Researcher: Which surface does this nanobody cover on its target, a bacterial RelE/StbE family mRNA interferase toxin from a type II toxin-antitoxin system?

The target sequence is: MRQSVFTNKFRKDYKLCAKRGWRLGRLQNAIRLIENDADVPDALRPHKLAGAYSGYWECHIAPDWLLIYWLDDEANTVVFERTGSHADLFG

The starting binder is: QVQLQESGGGLVQAGGSLRLSCAASGSLRNVDVMGWYRQAPGKQRELVAAITFVGNTDYANSVKGRFTISRDNAANTVYLQMNSLKPEDTAVYYCNVFAESIRSGLQLYWGQGTQVTVSS

Predicted structure:
């Protein structure tokens, strides 16, 4: 089981999702699954990012709701970097 | 420090009902998501139900129509009304809270768990 770390950017993204009334219970469940297991469920469609996000993972909380994270194996932690729509994160 | 206090578990006959409660207390800025997970022996911990501050709910398919989640935002307390209980509902039920504390910022918090046993 990994320890979760939430960045300041994630906290701002999270508050925006909350303000929009998005189903934060789904985000919470995805975070739990990533904490507990090296193998994230296929339903979240996890994949590695490239380029400026090399070393990061992306998964899908919902069709246009992304969660970006990276794994710090040395510290046994998962760092949640960003969450939100594709437009929020990349637009 | 944030504390979760669970109550309401126990032994009940199949077809019976139980009501679980979990109160979150401590140095909290806000409690965004409250929910219940369960873990049966030899199984992975699974989501049962979750409720956001504004009242949006999510349920596991196995409990829809039988379980109802609700919350009292003023008391930071979440409830799980469990009706028409079945032996397969037997598990340790865990309160889970996604909340921002004054000291630690955004965190996931877990209760200690309460045993629910449904006999046939």
């Amino acid at each position: 089981m990994r320890q979760s770390v939430f960045t300041n950017k994630f906290r701002k993204d999270y508050k925006l999702c909350a303000k929009r009334g998005w189903r934060l219970g789904r985000l919470q469940n995805a975070i739990r699954l990533i904490e507990n297991d090296a193998d994230v469920p296929d339903a979240l469609r996890p994949h590695k990012l490239a380029g400026a996000y090399s070393g990061y993972w992306e998964c899908h909380i919902a069709p246009d709701w992304l969660l970006i994270y990276w794994l710090d194996d040395e510290a046994n932690t998962v760092v949640f970097e960003r969450t939100g729509s594709h437009a929020d994160l990349f637009g | 420090q944030v504390q979760l206090q669970e109550s309401g578990g126990g032994l009940v006959q199949a077809g019976g009902s139980l009501r679980l409660s979990c109160a979150a207390s401590g140095s909290l800025r806000n409690v965004d998501v409250m929910g219940w997970y369960r873990q049966a022996p030899g199984k992975q911990r699974e989501l049962v139900a979750a409720i956001t501050f504004v009242g949006n709910t999510d349920y596991a398919n196995s409990v829809k129509g039988r379980f109802t989640i609700s919350r009292d935002n003023a008391a930071n307390t979440v409830y799980l009304q469990m009706n028409s209980l079945k032996p397969e509902d037997t598990a340790v039920y865990y309160c889970n809270v996604f909340a921002e504390s004054i000291r630690s910022g955004l965190q996931l918090y877990w209760g200690q768990g309460t045993q629910v046993t449904v006999s046939s």

Modeller: It covers a mostly helical face and an adjoining loop, where arginines and lysines mix with aromatic and aliphatic side chains. Every structure here is predicted, and every binding outcome is inferred from those structures, with nothing measured. Numbering runs sequentially along each chain, without an antibody scheme.

Researcher: Is changing binder threonine 52 to histidine a gain, a loss or neutral for binding?

Modeller: A predicted loss. Thr52, in CDR2, rests against target Arg23 and Leu24, whereas the variant has no reliable placement. The ring may be too bulky there.

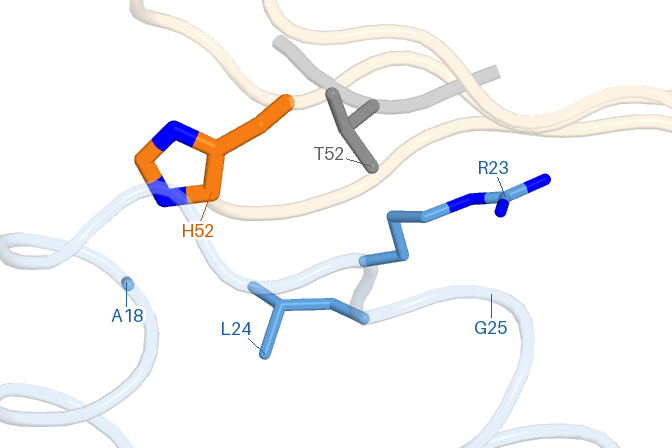
Threonine 52 to histidine near target Arg23 and Leu24, with the old side chain gray, the new one orange and target residues blue. Throughout, dashed lines are the polar contacts of just the one model drawn; the text goes by what most predictions agree on, which may be fewer bonds.

Researcher: With valine 33 to isoleucine and glutamate 100 to glutamine, does the binder hold on as well?

Modeller: No, it is predicted to hold less well. Val33 in CDR1 touches target Leu24 and Gln28, and Glu100 in CDR3 forms a salt bridge with target Lys15. The variant's pose is uncertain. Losing the charge may matter, but neither change is isolated.

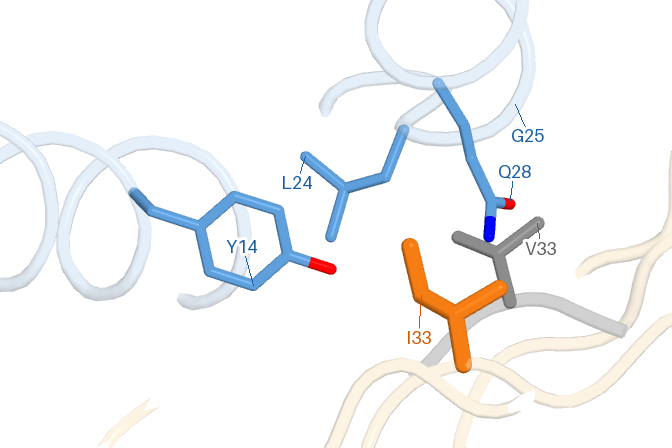
Valine 33 to isoleucine beside target Leu24 and Gln28.

Researcher: Do phenylalanine 98 to tyrosine and glutamate 100 to aspartate improve on the starting affinity?

Modeller: No, predicted affinity is poorer. Phe98 in CDR3 nestles among target Phe6, Tyr14, Gln28 and Ile31. No dependable pose emerges; a hydroxyl may suit that greasy patch badly, or the shorter acid may miss its partner.

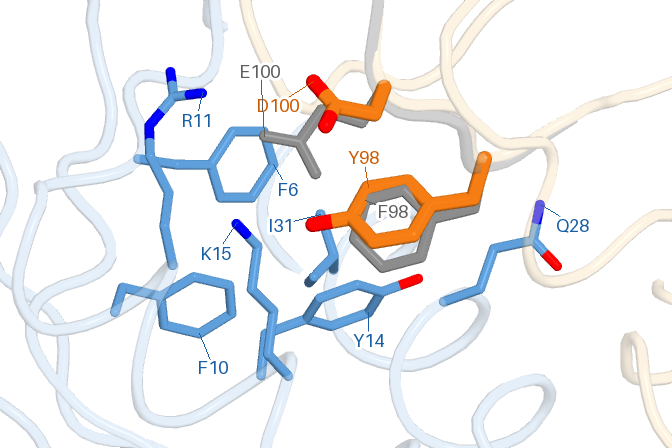
Phenylalanine 98 to tyrosine and glutamate 100 to aspartate, laid onto the earlier pose near target Phe6, Tyr14 and Lys15.

Researcher: Would threonine 52 to aspartate with leucine 108 to isoleucine make binding worse or better?

Modeller: Better, by prediction, and this becomes the best design so far. Asp52 keeps target Leu24 but leaves Arg23, while Ile108 in CDR3 keeps target Ile31 but leaves Gln28. Binder Phe53 gains packing against target Ala18, and binder Asn56 against target Gly21 and Arg23, though some packing elsewhere goes. CDR2 may sit better with an acid near this basic loop, but either change could be responsible.

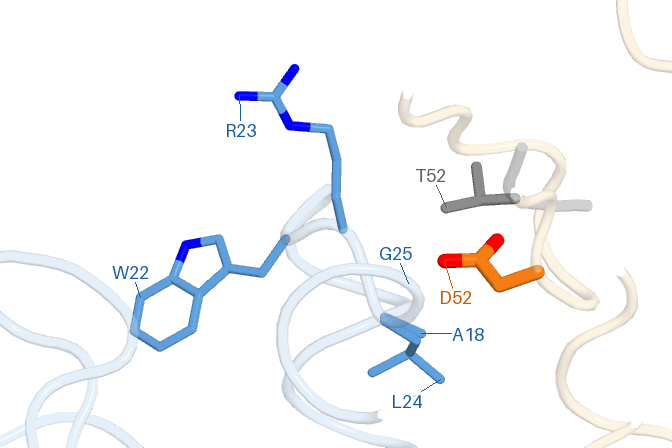
Threonine 52 to aspartate beside target Ala18, Arg23 and Leu24.

Researcher: Do threonine 57 to tyrosine and glutamate 100 to phenylalanine leave binding intact?

Modeller: No, they badly impair predicted binding. Thr57 in CDR2 only grazes target Arg23, while Glu100 now pairs with target Arg11. The variant cannot be placed reliably, perhaps because a ring cannot replace that salt bridge.

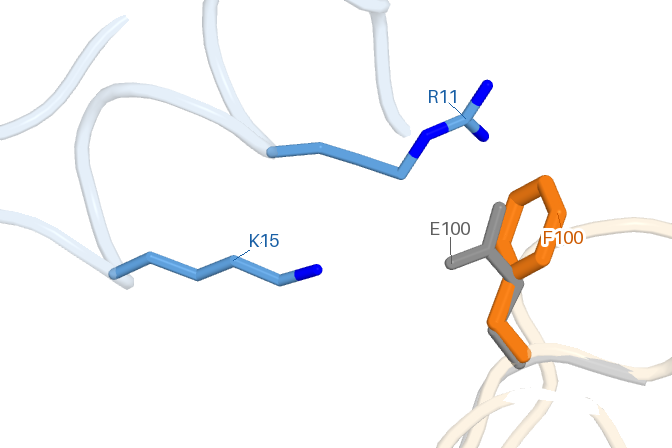
Glutamate 100 to phenylalanine, laid onto the earlier pose near target Arg11 and Lys15.

Researcher: How would you label aspartate 58 to glutamine: gain, loss or neutral?

Modeller: A large predicted loss. Asp58 in CDR2 forms salt bridges with target Arg23 and Arg26, and glutamine leaves no trustworthy pose. This lone change suggests that the negative charge matters.

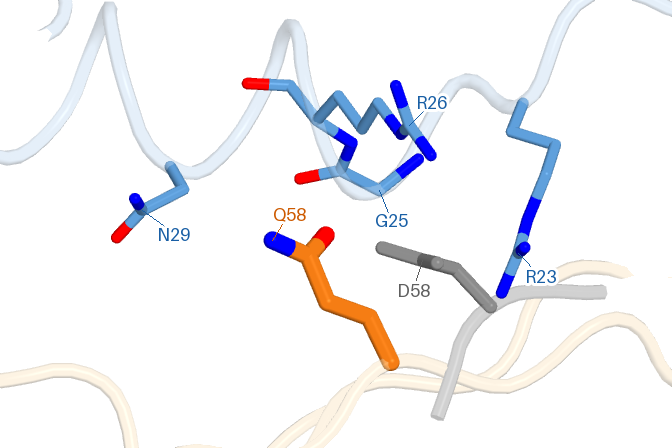
Aspartate 58 to glutamine beside target Arg23 and Arg26.

Researcher: Does the grip survive aspartate 52 to threonine with leucine 106 to serine?

Modeller: No, the modelled grip is far weaker. Asp52 touches target Leu24, and Leu106 in CDR3 lies against target Phe6, Arg11 and Tyr14. The new contacts are uncertain. Small, polar serine probably covers that patch poorly, though the reversal at 52 may contribute.

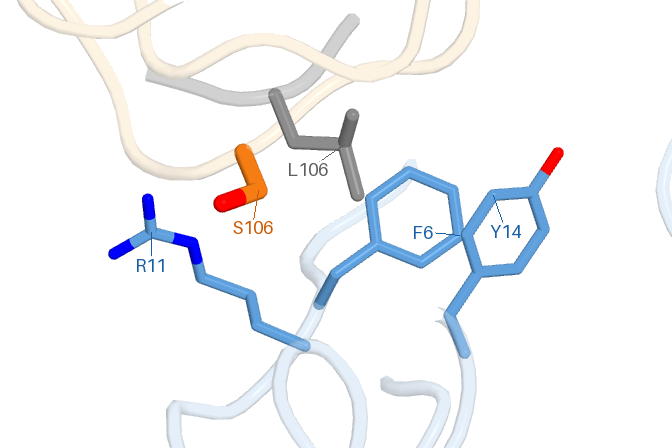
Leucine 106 to serine beside target Phe6, Arg11 and Tyr14.

Researcher: Do aspartate 52 to leucine and phenylalanine 98 to glutamine give better affinity than the best design so far?

Modeller: No, far poorer computed affinity, with no settled pose. The variant gives up both the acid beside target Leu24 and the ring against target Phe6 and Tyr14, and either could be costly.

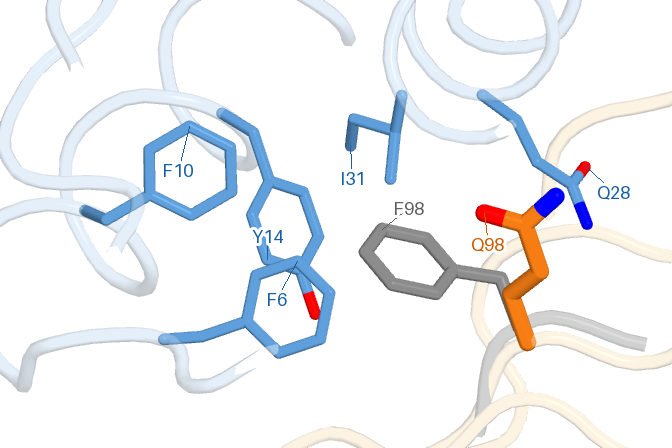
Phenylalanine 98 to glutamine, laid onto the earlier pose near target Phe6, Tyr14 and Gln28.

Researcher: Would valine 33 to isoleucine with isoleucine 102 to proline bind worse or better?

Modeller: Better in the prediction, so both carry forward. Ile33 touches target Leu24 and Gln28 just as valine does, and CDR3 position 102 has no steady contact either way. Binder Asn30 and Asp32 gain packing and a salt bridge, respectively, with target Arg11, while hydrogen bonds to target Gln28 and Asn29 go. Proline might stiffen the loop. Isoleucine at 33 also appears in an earlier losing pair, so its own effect is unclear.

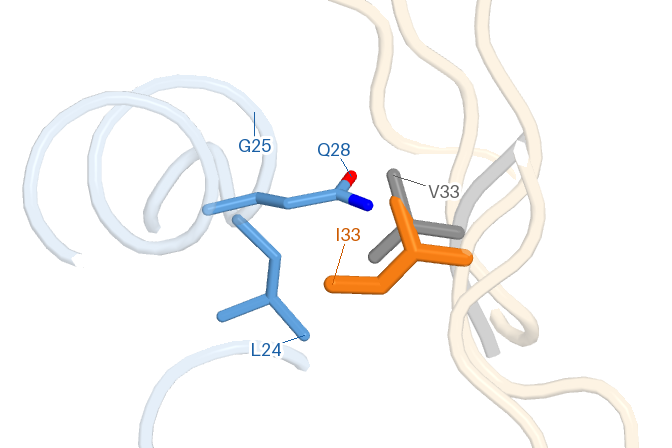
Valine 33 to isoleucine beside target Leu24, Gly25 and Gln28.

Researcher: Is binding intact after phenylalanine 53 to tyrosine?

Modeller: No, it is predicted to suffer greatly. Phe53 in CDR2 leans on target Lys15 and Ala18, and tyrosine yields no convincing pose. There may be no room or partner for its hydroxyl.

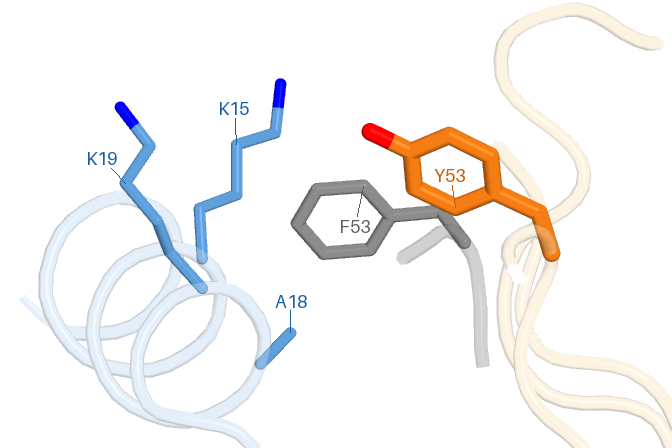
Phenylalanine 53 to tyrosine beside target Lys15, Ala18 and Lys19.

Researcher: Gain, loss or neutral for aspartate 52 to asparagine with phenylalanine 98 to tyrosine?

Modeller: A large computed loss, with placement uncertain. Asparagine removes the charge beside target Leu24, and tyrosine adds polarity where Phe98 meets target Phe6, Tyr14 and Ile31. Their effects cannot be separated.

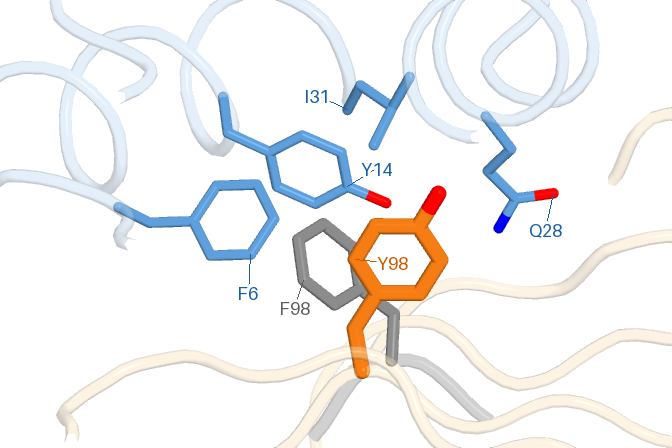
Phenylalanine 98 to tyrosine beside target Phe6, Tyr14 and Ile31.

Researcher: With asparagine 96 to proline and phenylalanine 98 to tryptophan, does it hold on as before?

Modeller: No, it is expected to hold far less well. Asn96 in CDR3 brushes target Gln28, and Phe98 sits in the hydrophobic patch. The variant adopts a different pose, where neither new residue makes steady contact. Proline may distort the backbone, or tryptophan may overfill the site.

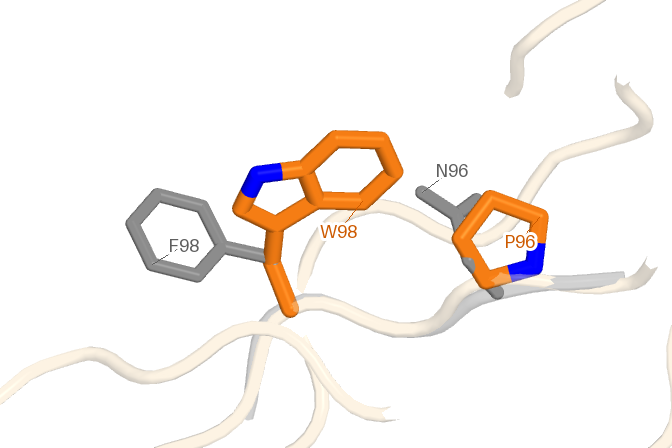
Asparagine 96 to proline and phenylalanine 98 to tryptophan, with the earlier binder laid onto the variant's pose.

Researcher: Does leucine 106 to tryptophan raise affinity?

Modeller: No, predicted affinity is far poorer. Leucine fits against target Phe6, Arg11 and Tyr14, while tryptophan finds no reliable arrangement, which suggests limited space.

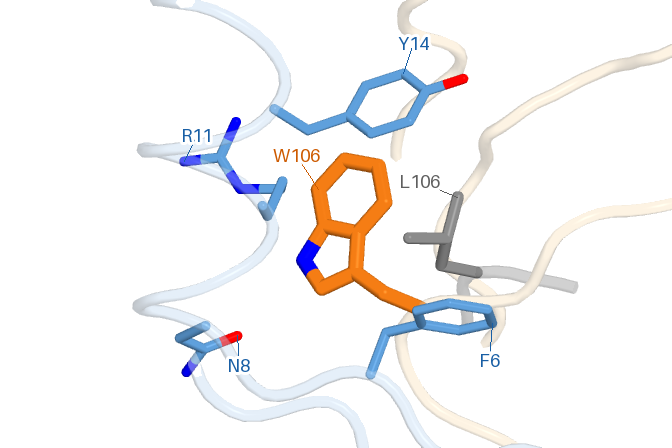
Leucine 106 to tryptophan beside target Phe6, Arg11 and Tyr14.

Researcher: Would leucine 106 to glutamate be worse or better?

Modeller: Far worse for modelled binding, without a clear pose. Although target Arg11 is close, this site probably needs nonpolar packing against the target's rings more than an opposite charge.

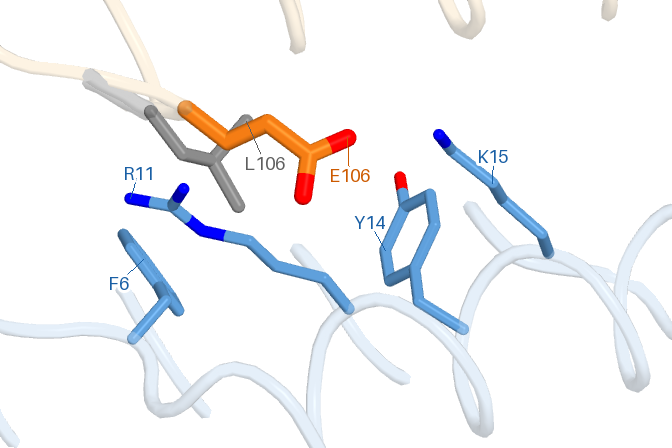
Leucine 106 to glutamate beside target Phe6, Arg11, Tyr14 and Lys15.

Researcher: Do aspartate 32 to proline and valine 97 to glycine preserve binding?

Modeller: No, predicted binding is severely impaired. Asp32 in CDR1 pairs with target Arg11 and hydrogen bonds to target Tyr14, while Val97 in CDR3 hardly reaches target Gln28. The new pose is unresolved. Proline cannot supply those polar bonds, and glycine may loosen the loop's base.

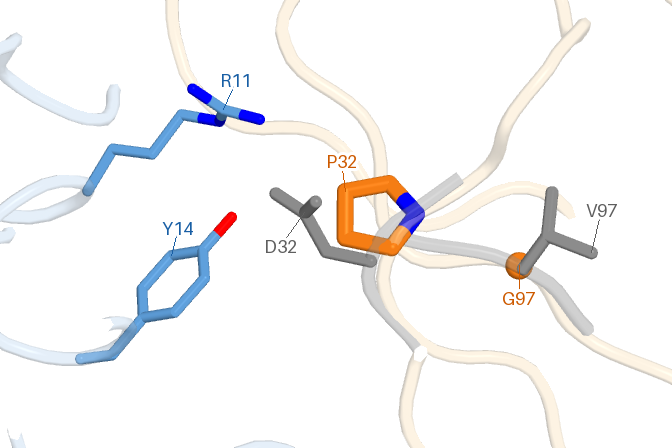
Aspartate 32 to proline and valine 97 to glycine, laid onto the earlier pose near target Arg11 and Tyr14.

Researcher: Is threonine 57 to isoleucine with phenylalanine 98 to tyrosine a gain, a loss or neutral?

Modeller: A large predicted loss. Position 57 loses its faint touch on target Arg23, and Tyr98 meets target Gln28 instead of Phe6, Tyr14 and Ile31. Binder Asp32 loses its salt bridge, and binder Arg45 sits near the like-charged target Arg32. Leaving the hydrophobic patch plausibly contributes.

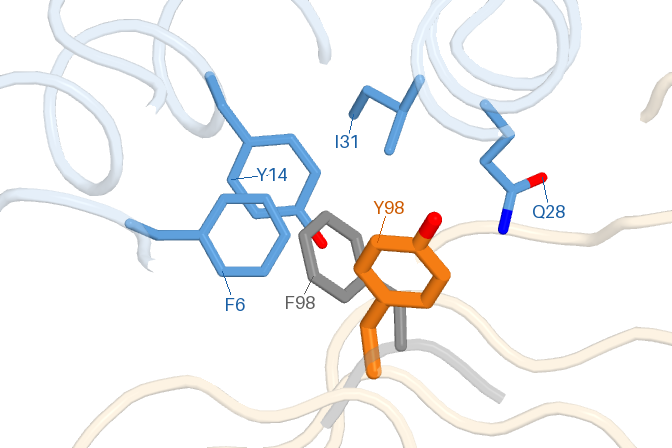
Phenylalanine 98 to tyrosine among target Phe6, Tyr14, Gln28 and Ile31.

Researcher: After asparagine 96 to threonine, does the binder hold on as well?

Modeller: Yes, and it is predicted to hold better, so the change stays. Where asparagine only skims target Gln28, Thr96 hydrogen bonds to it, perhaps because its branched side chain positions the hydroxyl well. Binder Tyr37 and Asn56 gain hydrogen bonds to target Asn29 and the Trp22 backbone, respectively, although CDR1's contacts with target Arg11 go.

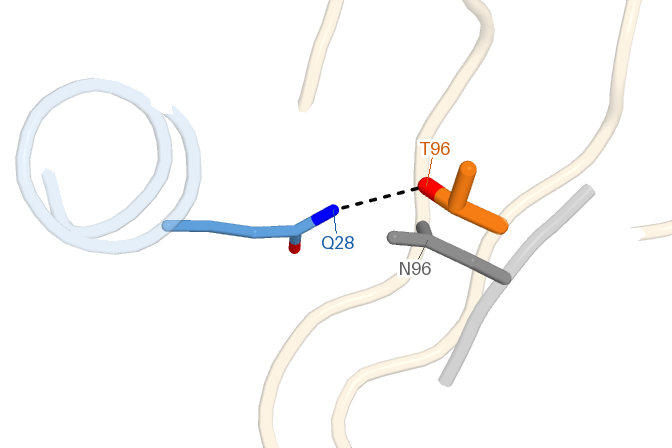
Asparagine 96 to threonine beside target Gln28.

Researcher: Do leucine 106 to isoleucine and glutamine 107 to isoleucine improve affinity over the best design so far?

Modeller: No, expected affinity is far poorer, and no firm pose emerges. Leu106 covers target Phe6, Arg11 and Tyr14, while its neighbour Gln107 scarcely meets target Phe6. Branching close to the backbone may spoil the fit or the loop's shape.

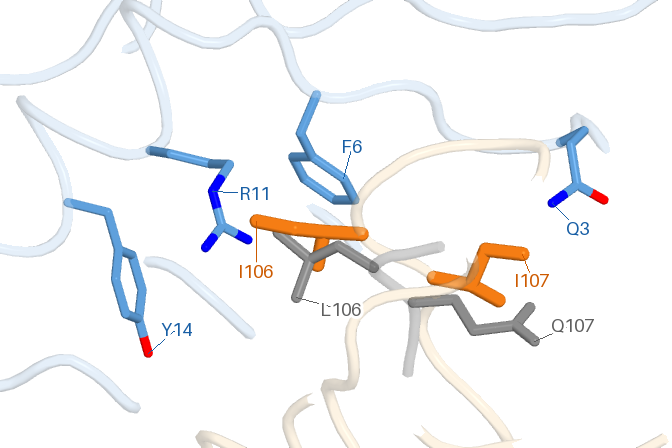
Leucine 106 to isoleucine and glutamine 107 to isoleucine near target Phe6, Arg11 and Tyr14.

Researcher: Do phenylalanine 53 to methionine and threonine 57 to valine leave binding intact?

Modeller: No, computed binding falls sharply. Val57 makes a backbone hydrogen bond to target Arg23, but Met53 lacks the ring's contacts with target Lys15 and Ala18. Binder Val54 and Asn56 also lose target Lys19 and Trp22, respectively, so the ring may help seat CDR2.

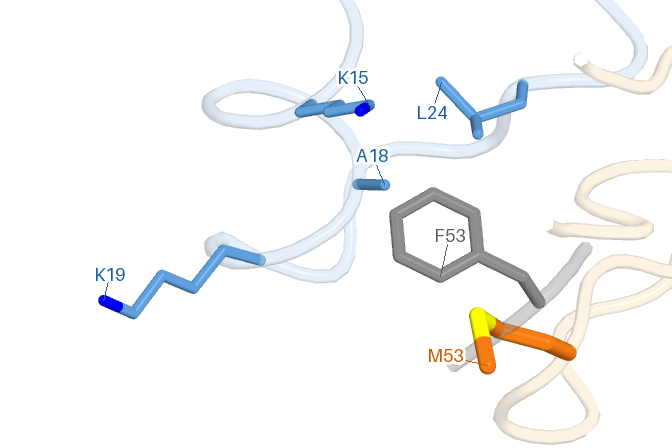
Phenylalanine 53 to methionine beside target Lys15, Ala18 and Lys19.

Researcher: Which design is best overall?

Modeller: The one carrying Ile33, Asp52, Thr96, Pro102 and Ile108. Its predicted binding is far better than the start's, and its interface is modelled with confidence.

Its sequence is: QVQLQESGGGLVQAGGSLRLSCAASGSLRNVDIMGWYRQAPGKQRELVAAIDFVGNTDYANSVKGRFTISRDNAANTVYLQMNSLKPEDTAVYYCTVFAESPRSGLQIYWGQGTQVTVSS

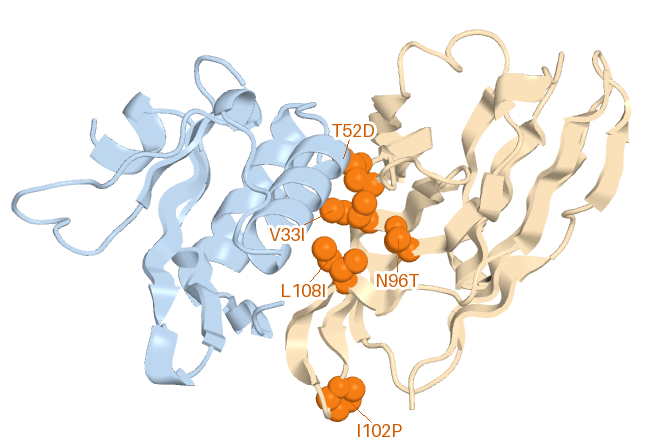
The whole final complex, with the target pale blue, the binder pale orange and side chains that differ from the start as orange spheres.

Researcher: What does this target want from a binder?

Modeller: The predictions favor closely fitting nonpolar side chains: binder Phe98 and Leu106 over target Phe6 and Tyr14, and binder Phe53 against target Lys15 and Ala18. Around these, they favor an acid at binder position 58 facing target Arg23, and threonine at 96 bonding to target Gln28. Binder Asp32 and Glu100 supply polar bonds to target Tyr14 and Arg11, but support for them, as for Phe98, Ile33, Asp52, Pro102 and Ile108, comes only from paired changes.

The predictions argue most directly against neutralizing binder position 58, adding a hydroxyl at 53, or putting a large ring or an acid at 106. Every variant that replaces Phe98 also fares worse, so even similar side chains deserve caution there.